# Side-chain preferences of a nanobody against a DUF4926 domain protein

The starting design was a 123-residue nanobody (VHH), modelled against the strands and adjoining loops of a DUF4926 domain-containing protein from Chloroflexota. Every structure described here, and every gain, loss or lack of change in binding, was computed rather than measured.

Target sequence: MINEDEVFYQVSFVVVGSPHPGAIMSVDKRPAVGEIVRFGGENFEVLEVQELTPVTGNFGFLHVTCRRAEPS

Starting design: QVQLQESGGGLVQPGGSLRLSCAASGDTFSKLQFGWYRQAPGHQRELVAVKSSAGRTAYTESVKGRFTISRDNARKMVYLQMNSLKPEDTAVYYCNAVLIFNTSRVVEFEQYWGQGTQVTVSS

Folding the sequences together gives this model.
Amino acid sequence: MINEDEVFYQVSFVVVGSPHPGAIMSVDKRPAVGEIVRFGGENFEVLEVQELTPVTGNFGFLHVTCRRAEPS
Amino acid sequence: QVQLQESGGGLVQPGGSLRLSCAASGDTFSKLQFGWYRQAPGHQRELVAVKSSAGRTAYTESVKGRFTISRDNARKMVYLQMNSLKPEDTAVYYCNAVLIFNTSRVVEFEQYWGQGTQVTVSS
């Protein structure tokens, strides 16, 4: 049985405009376009969220494009 | 700073059971999301089970109904109960933790891994 409270996303964060290696992790909430996320001690703005496959079982697989965010 | 240490792996016959344990250090245990991943020889590491800090769980389809992730906040322990084990469950199992905290403007992620514990299911 699947319900929305048990869906997790395997997220690949891909950083554009920078040689940053990005990140891969599981999260229980879909990242949103325009949201600021922080990993590796740096801030990134989410530019695009692409679902690479339909949700199967309790997991979705997301490719999230982001760029380094100010303040710098 | 979070350190994770797994234990409880071993050799078991098909149909058997094992309980994996993961001891977590640090003062942030109650805020961590925990997961168990596994990696079989010649395969990529795959997510098996995850439990959020709020207690929500999810399992990969091949283990639903057989595996249960749980946590004990008082003892700072995470468990994976594995029942009805099959040869395809043979793998190194890794404990994973993600610290997720939100401000009004930023969602921050910190990720941690254990060293792994071997589970072998053979007839």

Residues are numbered sequentially along each chain, not by an antibody scheme. The binder's CDR3 lay alongside a target strand, with backbone hydrogen bonds from Val107 and Phe109 to the stretch between target Ile36 and Arg38. Binder Glu108 formed a salt bridge with that arginine, and the Phe109 ring rested on a hydrophobic patch of target Phe13, Met25, Val27 and Val37. CDR2 and the nearby framework covered target Phe8 and Phe59, while binder Gln33 and Tyr37 hydrogen-bonded to target Ser26.

## The surface around target Phe8 and Ser26

With serine 52 to arginine, arginine 56 to lysine, valine 106 to glutamine and glutamate 108 to tryptophan, the binder was predicted to hold the target less tightly than the starting design did. The original residues had touched target Phe8, Asp5, Ile36 and Arg38, but the edited binder could not be placed reliably. Loss of the salt bridge to target Arg38 was one plausible cause among several.

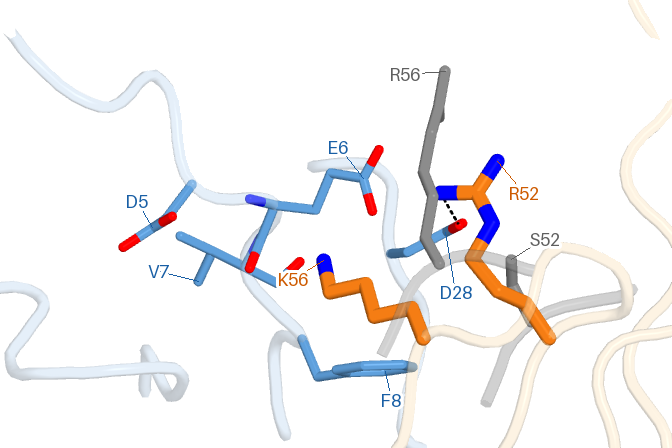
Arginine 56 to lysine and serine 52 to arginine, with old side chains in gray, new ones in orange, and target Asp5, Glu6, Val7, Phe8 and Asp28 in blue. Here and below, any dashes link polar atoms that lie close in one sampled model; the discussion ignores those that don't recur across predictions.

Glutamine 33 to lysine, when placed in the running best, seemed inconsequential for predicted binding. The lysine kept this CDR1 position's hydrogen bond to the backbone of target Ser26 and also lay against target Phe8, Ser26 and Val27. The added contact brought no evident benefit, and the edit was not kept.

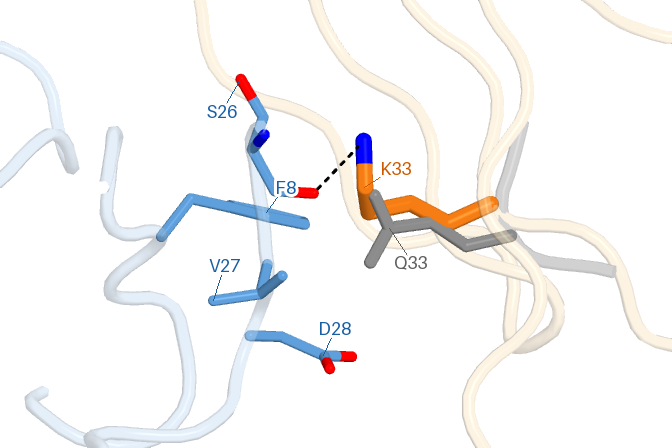
Glutamine 33 to lysine, beside target Phe8, Ser26, Val27 and Asp28.

Together, glutamine 33 to proline, valine 50 to lysine, tyrosine 59 to histidine and glutamine 111 to threonine left computed affinity far lower, with no dependable pose. Binder Tyr59 had been marginal, but the glutamines had bonded to the target backbone at Ser26 and Ile24, and binder Val50 had sat on target Phe8 and Phe59. Proline cannot donate a hydrogen bond, and lysine would bring charge into a nonpolar contact, so either may have contributed.

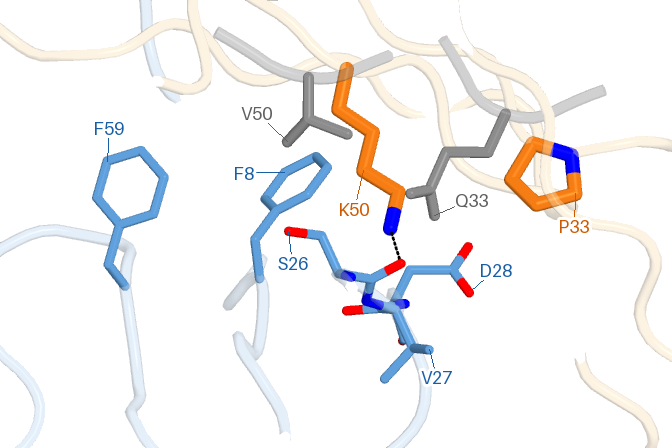
Valine 50 to lysine and glutamine 33 to proline, near target Phe8, Ser26 and Phe59.

The binder with glutamine 33 to aspartate, arginine 56 to aspartate, tyrosine 59 to serine and glutamate 108 to tryptophan was predicted to fall far short of the running best. Its placement was uncertain. Electrostatics offered a possible reason, since an acid replaced the arginine next to target Asp5 and target Arg38 lost its acidic partner.

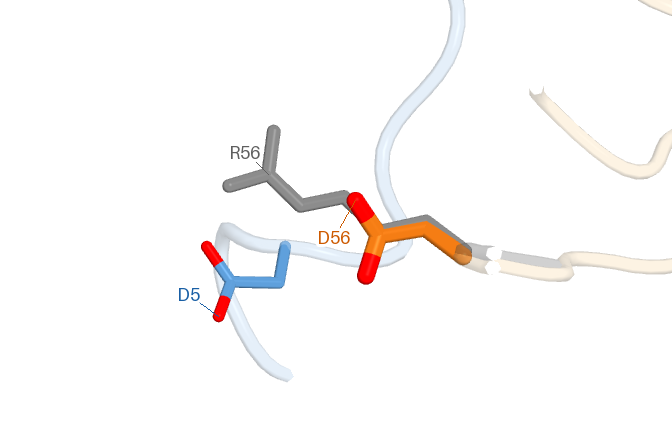
Arginine 56 to aspartate near target Asp5, with the variant laid onto the earlier design's pose.

With serine 52 to isoleucine alone, the binder was expected to bind far less tightly. The small CDR2 serine had fitted against target Phe8, and no convincing arrangement emerged for its replacement. Although an aromatic neighbor might seem to invite a hydrophobic residue, this site may lack room for a β-branched one, or may prefer a polar group near target Asp28.

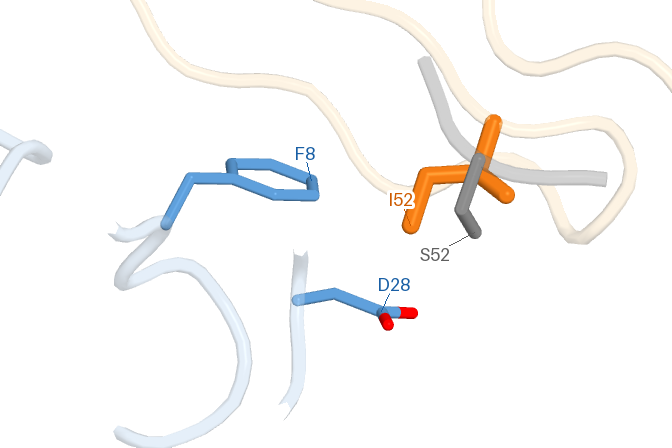
Serine 52 to isoleucine, with target Phe8 and Asp28.

## CDR3 and the target strand at Ile36 to Arg38

Threonine 57 to valine, isoleucine 100 to alanine, arginine 105 to tyrosine and valine 107 to aspartate, placed in the running best, were strongly unfavorable to modelled binding and left the pose unresolved. The first three positions had only grazed the target, whereas binder Val107 had touched target Glu35 and paired with the backbone of target Ile36 and Arg38. Aspartate was the likeliest culprit, as it forms strands poorly and could repel the glutamate, but it was not tested alone.

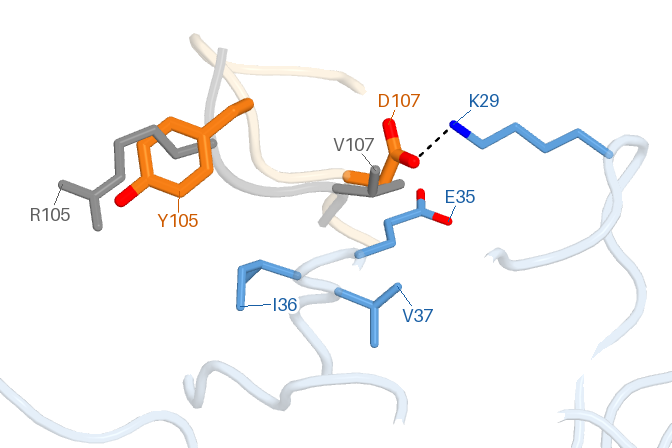
Valine 107 to aspartate and arginine 105 to tyrosine, near target Lys29, Glu35, Ile36 and Val37.

Isoleucine 100 to valine left predicted affinity about where it was. The isoleucine had made only glancing contact with target Val27, and the shorter valine made no persistent contact, suggesting that little depended on the missing methyl group. The starting design remained the running best.

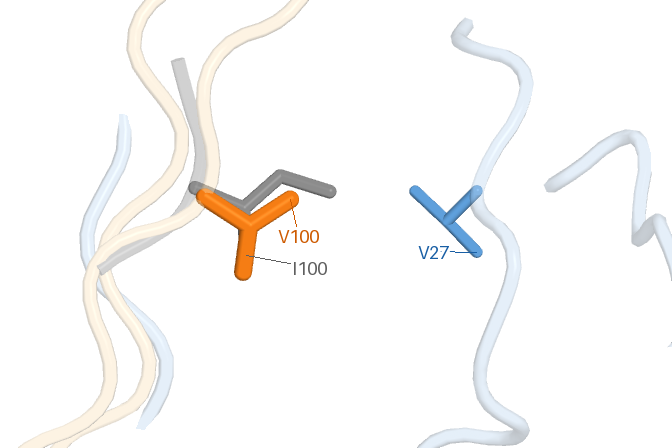
Isoleucine 100 to valine, with target Val27.

The binder with phenylalanine 109 to tyrosine was predicted to outbind the running best, and the edit was carried forward. Like the phenylalanine, the tyrosine covered target Phe13, Met25, Val27 and Val37 and bonded through its backbone to target Arg38. No hydrogen bond to the target was seen for the new hydroxyl, so these contacts did not explain the gain.

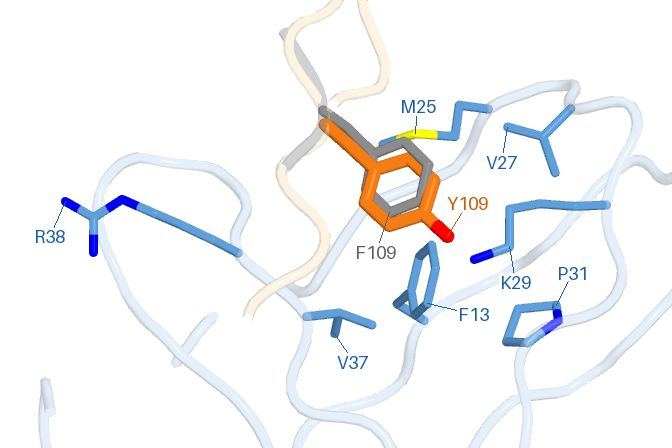
Phenylalanine 109 to tyrosine, among target Phe13, Met25, Val27, Lys29, Pro31, Val37 and Arg38.

With glutamine 33 to threonine, isoleucine 100 to phenylalanine, valine 106 to alanine and valine 107 to isoleucine, the binder was computed to bind less tightly. Binder Thr33 lacked the hydrogen bond to target Ser26, and Ala106 retained contact with target Ile36 but not Val37 or Arg38. Binder Ile107 preserved the strand pairing without touching target Glu35. New contacts, from binder Phe100 to target Asp28 and Lys29 and from binder Arg105 to target Ser72, apparently did not compensate.

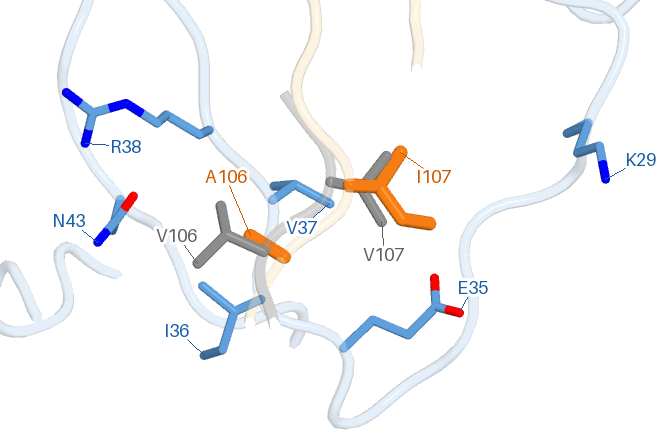
Valine 107 to isoleucine and valine 106 to alanine, along target Glu35, Ile36, Val37 and Arg38.

Tyrosine 109 to lysine, introduced into the running best, was highly unfavorable to predicted binding, and no reliable complex was obtained. A flexible, charged side chain was probably a poor substitute for a flat ring on the nonpolar patch around target Met25 and Val37.

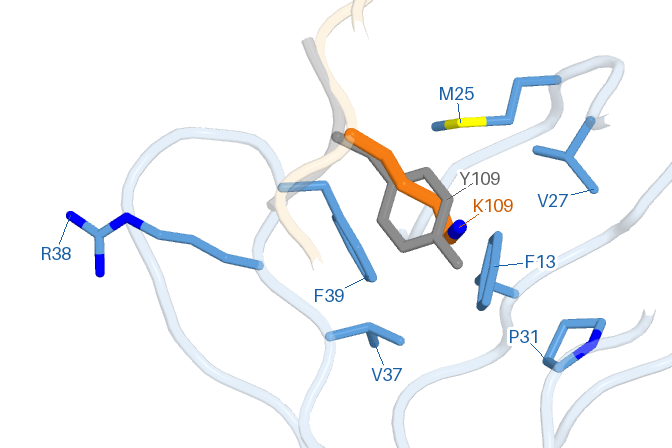
Tyrosine 109 to lysine, with target Phe13, Met25, Val27 and Val37.

The combination of valine 50 to isoleucine, valine 98 to glutamine, valine 107 to phenylalanine and glutamate 108 to glutamine left modelled affinity much lower. The valines had touched target Phe8 and Phe59, Met25, and Glu35, respectively, but the new contacts could not be established. A polar group beside the methionine, extra bulk at the other two sites, or removal of the charge facing target Arg38 could each have mattered.

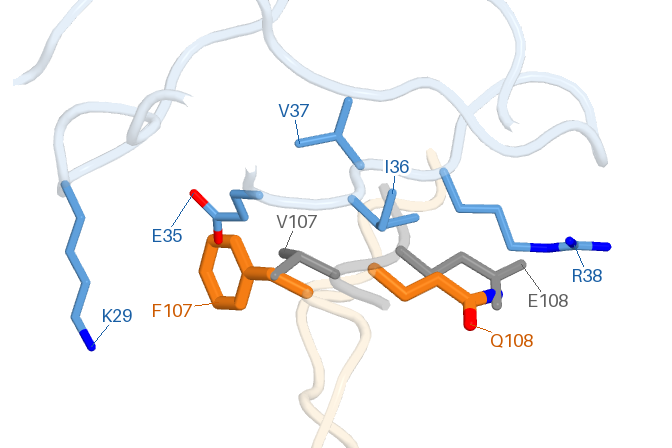
Valine 107 to phenylalanine and glutamate 108 to glutamine, near target Glu35, Ile36, Val37 and Arg38.

## The region of target Met25 and its flanks

The binder with valine 98 to leucine surpassed the running best in predicted binding and replaced it. This CDR3 valine had rested on target Met25, whereas the leucine only brushed target Met25, Ser26 and Val27. Binder Ala58, Ile100 and Val106 also lost their respective contacts with target Phe59, Val27 and Arg38. The contacts therefore gave no account of the improvement.

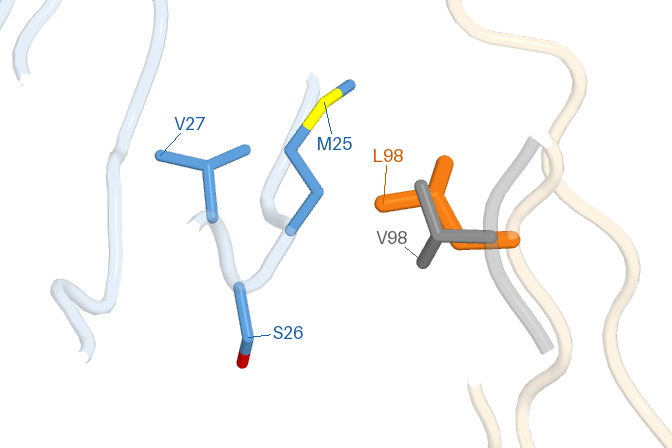
Valine 98 to leucine, beside target Met25, Ser26 and Val27.

With valine 50 to tyrosine, valine 106 to asparagine, glutamate 108 to lysine and tyrosine 109 to phenylalanine, the binder was predicted to bind much more weakly and had no well-defined pose. The edits altered nonpolar contacts with target Phe8 and Ile36, set a positive charge opposite target Arg38, and reversed the earlier gain at binder position 109. Their separate effects could not be distinguished.

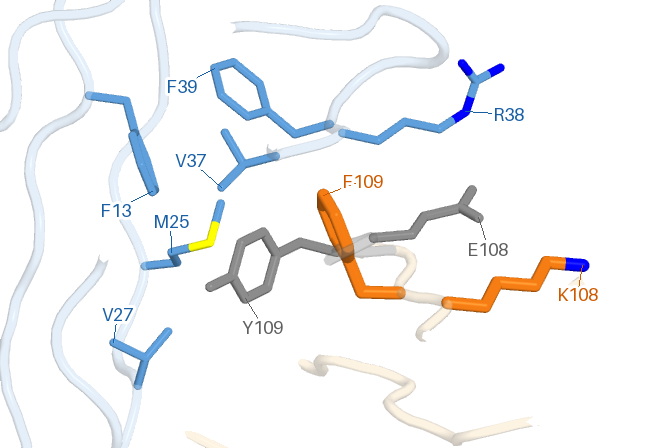
Tyrosine 109 to phenylalanine and glutamate 108 to lysine, laid onto the earlier design's pose, with target Phe13, Met25, Val37 and Arg38.

Glutamine 33 to glutamate, serine 52 to tryptophan, arginine 56 to histidine and leucine 98 to tyrosine were together very unfavorable to computed binding, and gave no trustworthy placement. In the running best, binder Arg56 had lain across target Asp5, Glu6 and Phe8, bonded to the Asp5 backbone and formed a salt bridge with target Asp28. The shorter, mostly neutral histidine was unlikely to do all this, and large rings at binder positions 52 and 98 may have crowded the interface.

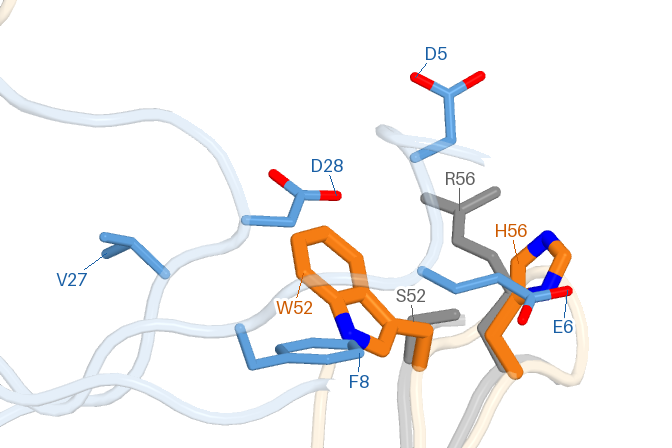
Arginine 56 to histidine and serine 52 to tryptophan, laid onto the earlier design's pose, with target Asp5, Glu6, Phe8 and Asp28.

## The CDR3 strand and the CDR2 face

Tyrosine 109 to tryptophan left predicted affinity far lower, and the binder could not be positioned with confidence. Aromatic character alone was evidently insufficient. The site formed by target Phe13, Met25, Val27 and Val37 may accommodate a single ring but not the larger indole.

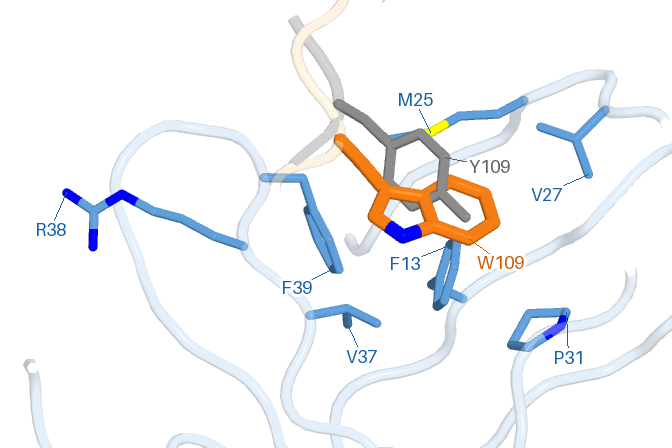
Tyrosine 109 to tryptophan, among target Phe13, Met25, Val27, Pro31 and Val37.

The binder with valine 107 to isoleucine roughly matched the running best in modelled binding and was not adopted. Contact with target Glu35 disappeared, but the backbone bonds to target Ile36 and Arg38 persisted. Both side chains are β-branched and favor strands, which suggested that this position served mainly through its backbone.

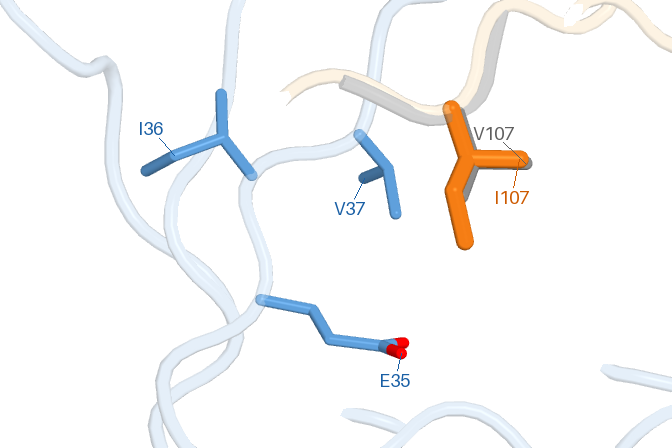
Valine 107 to isoleucine, beside target Glu35, Ile36 and Val37.

With tyrosine 109 to alanine, the binder was expected to hold the target far less tightly, and its pose was indeterminate. A methyl group would leave most of the target's hydrophobic patch uncovered, which probably accounted for the loss.

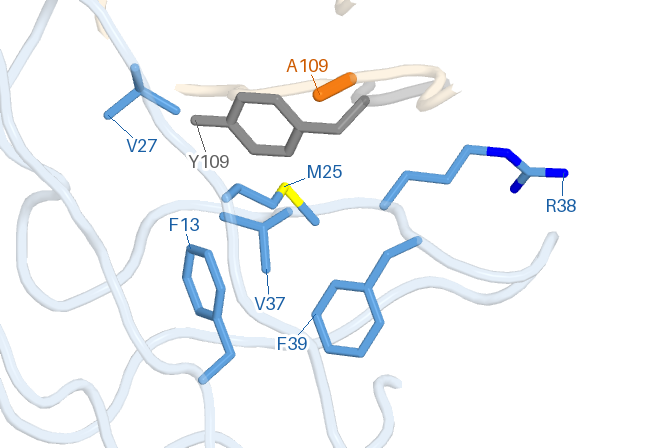
Tyrosine 109 to alanine, with target Phe13, Met25, Val27 and Val37.

Tyrosine 109 to asparagine, placed in the running best, was also strongly unfavorable to predicted binding, although a pose was obtained. The asparagine kept the backbone pairing with target Arg38 and added a hydrogen bond to that residue's backbone, but within the patch it reached only Met25. Binder Leu98 and Val107 gained contact with target Met25 and Val37, respectively. These additions apparently could not replace burial of the ring.

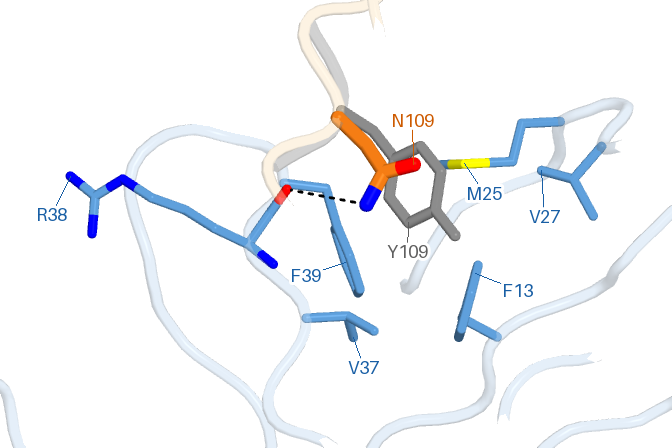
Tyrosine 109 to asparagine, with target Phe13, Met25, Val27, Val37 and Arg38.

Serine 52 to asparagine, alanine 58 to glycine, serine 104 to glycine and valine 107 to isoleucine left computed affinity higher, and all four were kept. Binder Asn52 stayed on target Phe8 and gained a hydrogen bond to target Asp28. Binder Gly58 only skimmed the phenylalanine that the alanine had pressed against, position 104 remained without stable contact, and Ile107 maintained the strand pairing.

Elsewhere, binder Val50 regained contact with target Phe59, and a backbone hydrogen bond to target Asn58 passed from binder Thr57 to Tyr59. Binder Tyr37 lost its bond to target Ser26, and Arg56 its salt bridge with target Asp28. Because the isoleucine had been neutral alone, the CDR2 rearrangement was a plausible source of the gain, but no single edit could be credited.

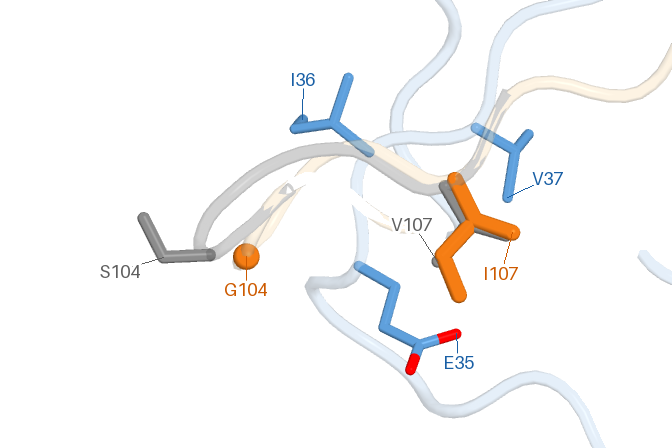
Valine 107 to isoleucine and serine 104 to glycine, with target Glu35, Ile36 and Val37.

## The interface as a whole

This last design was the best overall, with far better predicted binding than the starting design. It carried serine 52 to asparagine, alanine 58 to glycine, valine 98 to leucine, serine 104 to glycine, valine 107 to isoleucine and phenylalanine 109 to tyrosine, and its interface was modelled with confidence.

Final design: QVQLQESGGGLVQPGGSLRLSCAASGDTFSKLQFGWYRQAPGHQRELVAVKNSAGRTGYTESVKGRFTISRDNARKMVYLQMNSLKPEDTAVYYCNALLIFNTGRVIEYEQYWGQGTQVTVSS

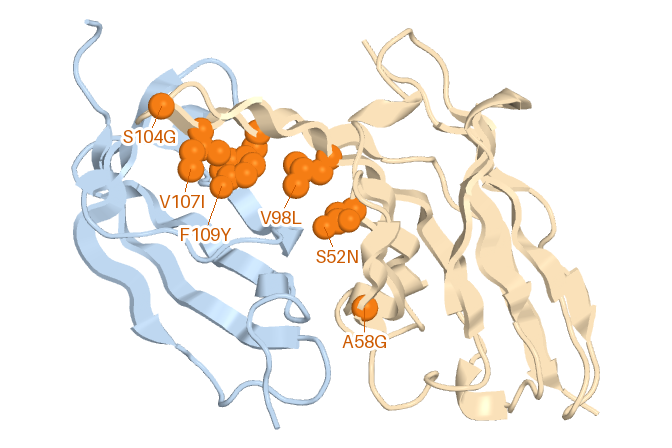
The final complex, with the target in pale blue, the binder in pale orange and side chains that differ from the start as orange spheres.

The predictions favored a CDR3 paired with the backbone of target Ile36 and Arg38, with valine or isoleucine at binder position 107 and a single aromatic ring at 109 over target Met25, Val27 and Val37. Tyrosine was preferred there to phenylalanine, while tryptophan, lysine, alanine and asparagine were each heavily penalized. Leucine was preferred to valine at binder position 98, for reasons that remained unclear.

Around target Phe8 and Phe59, the favored designs had nonpolar Leu47 and Val50 on the binder and a small polar residue, serine or asparagine, at position 52, where isoleucine fared badly. Glutamine or lysine at binder position 33 supplied a hydrogen bond to target Ser26. On weaker evidence from combined edits, the predictions also favored keeping binder Arg56 by target Asp5, binder Val106 on target Ile36 and binder Glu108 opposite target Arg38, and avoiding like charges across the interface or bulky and charged residues at binder positions 50 and 52.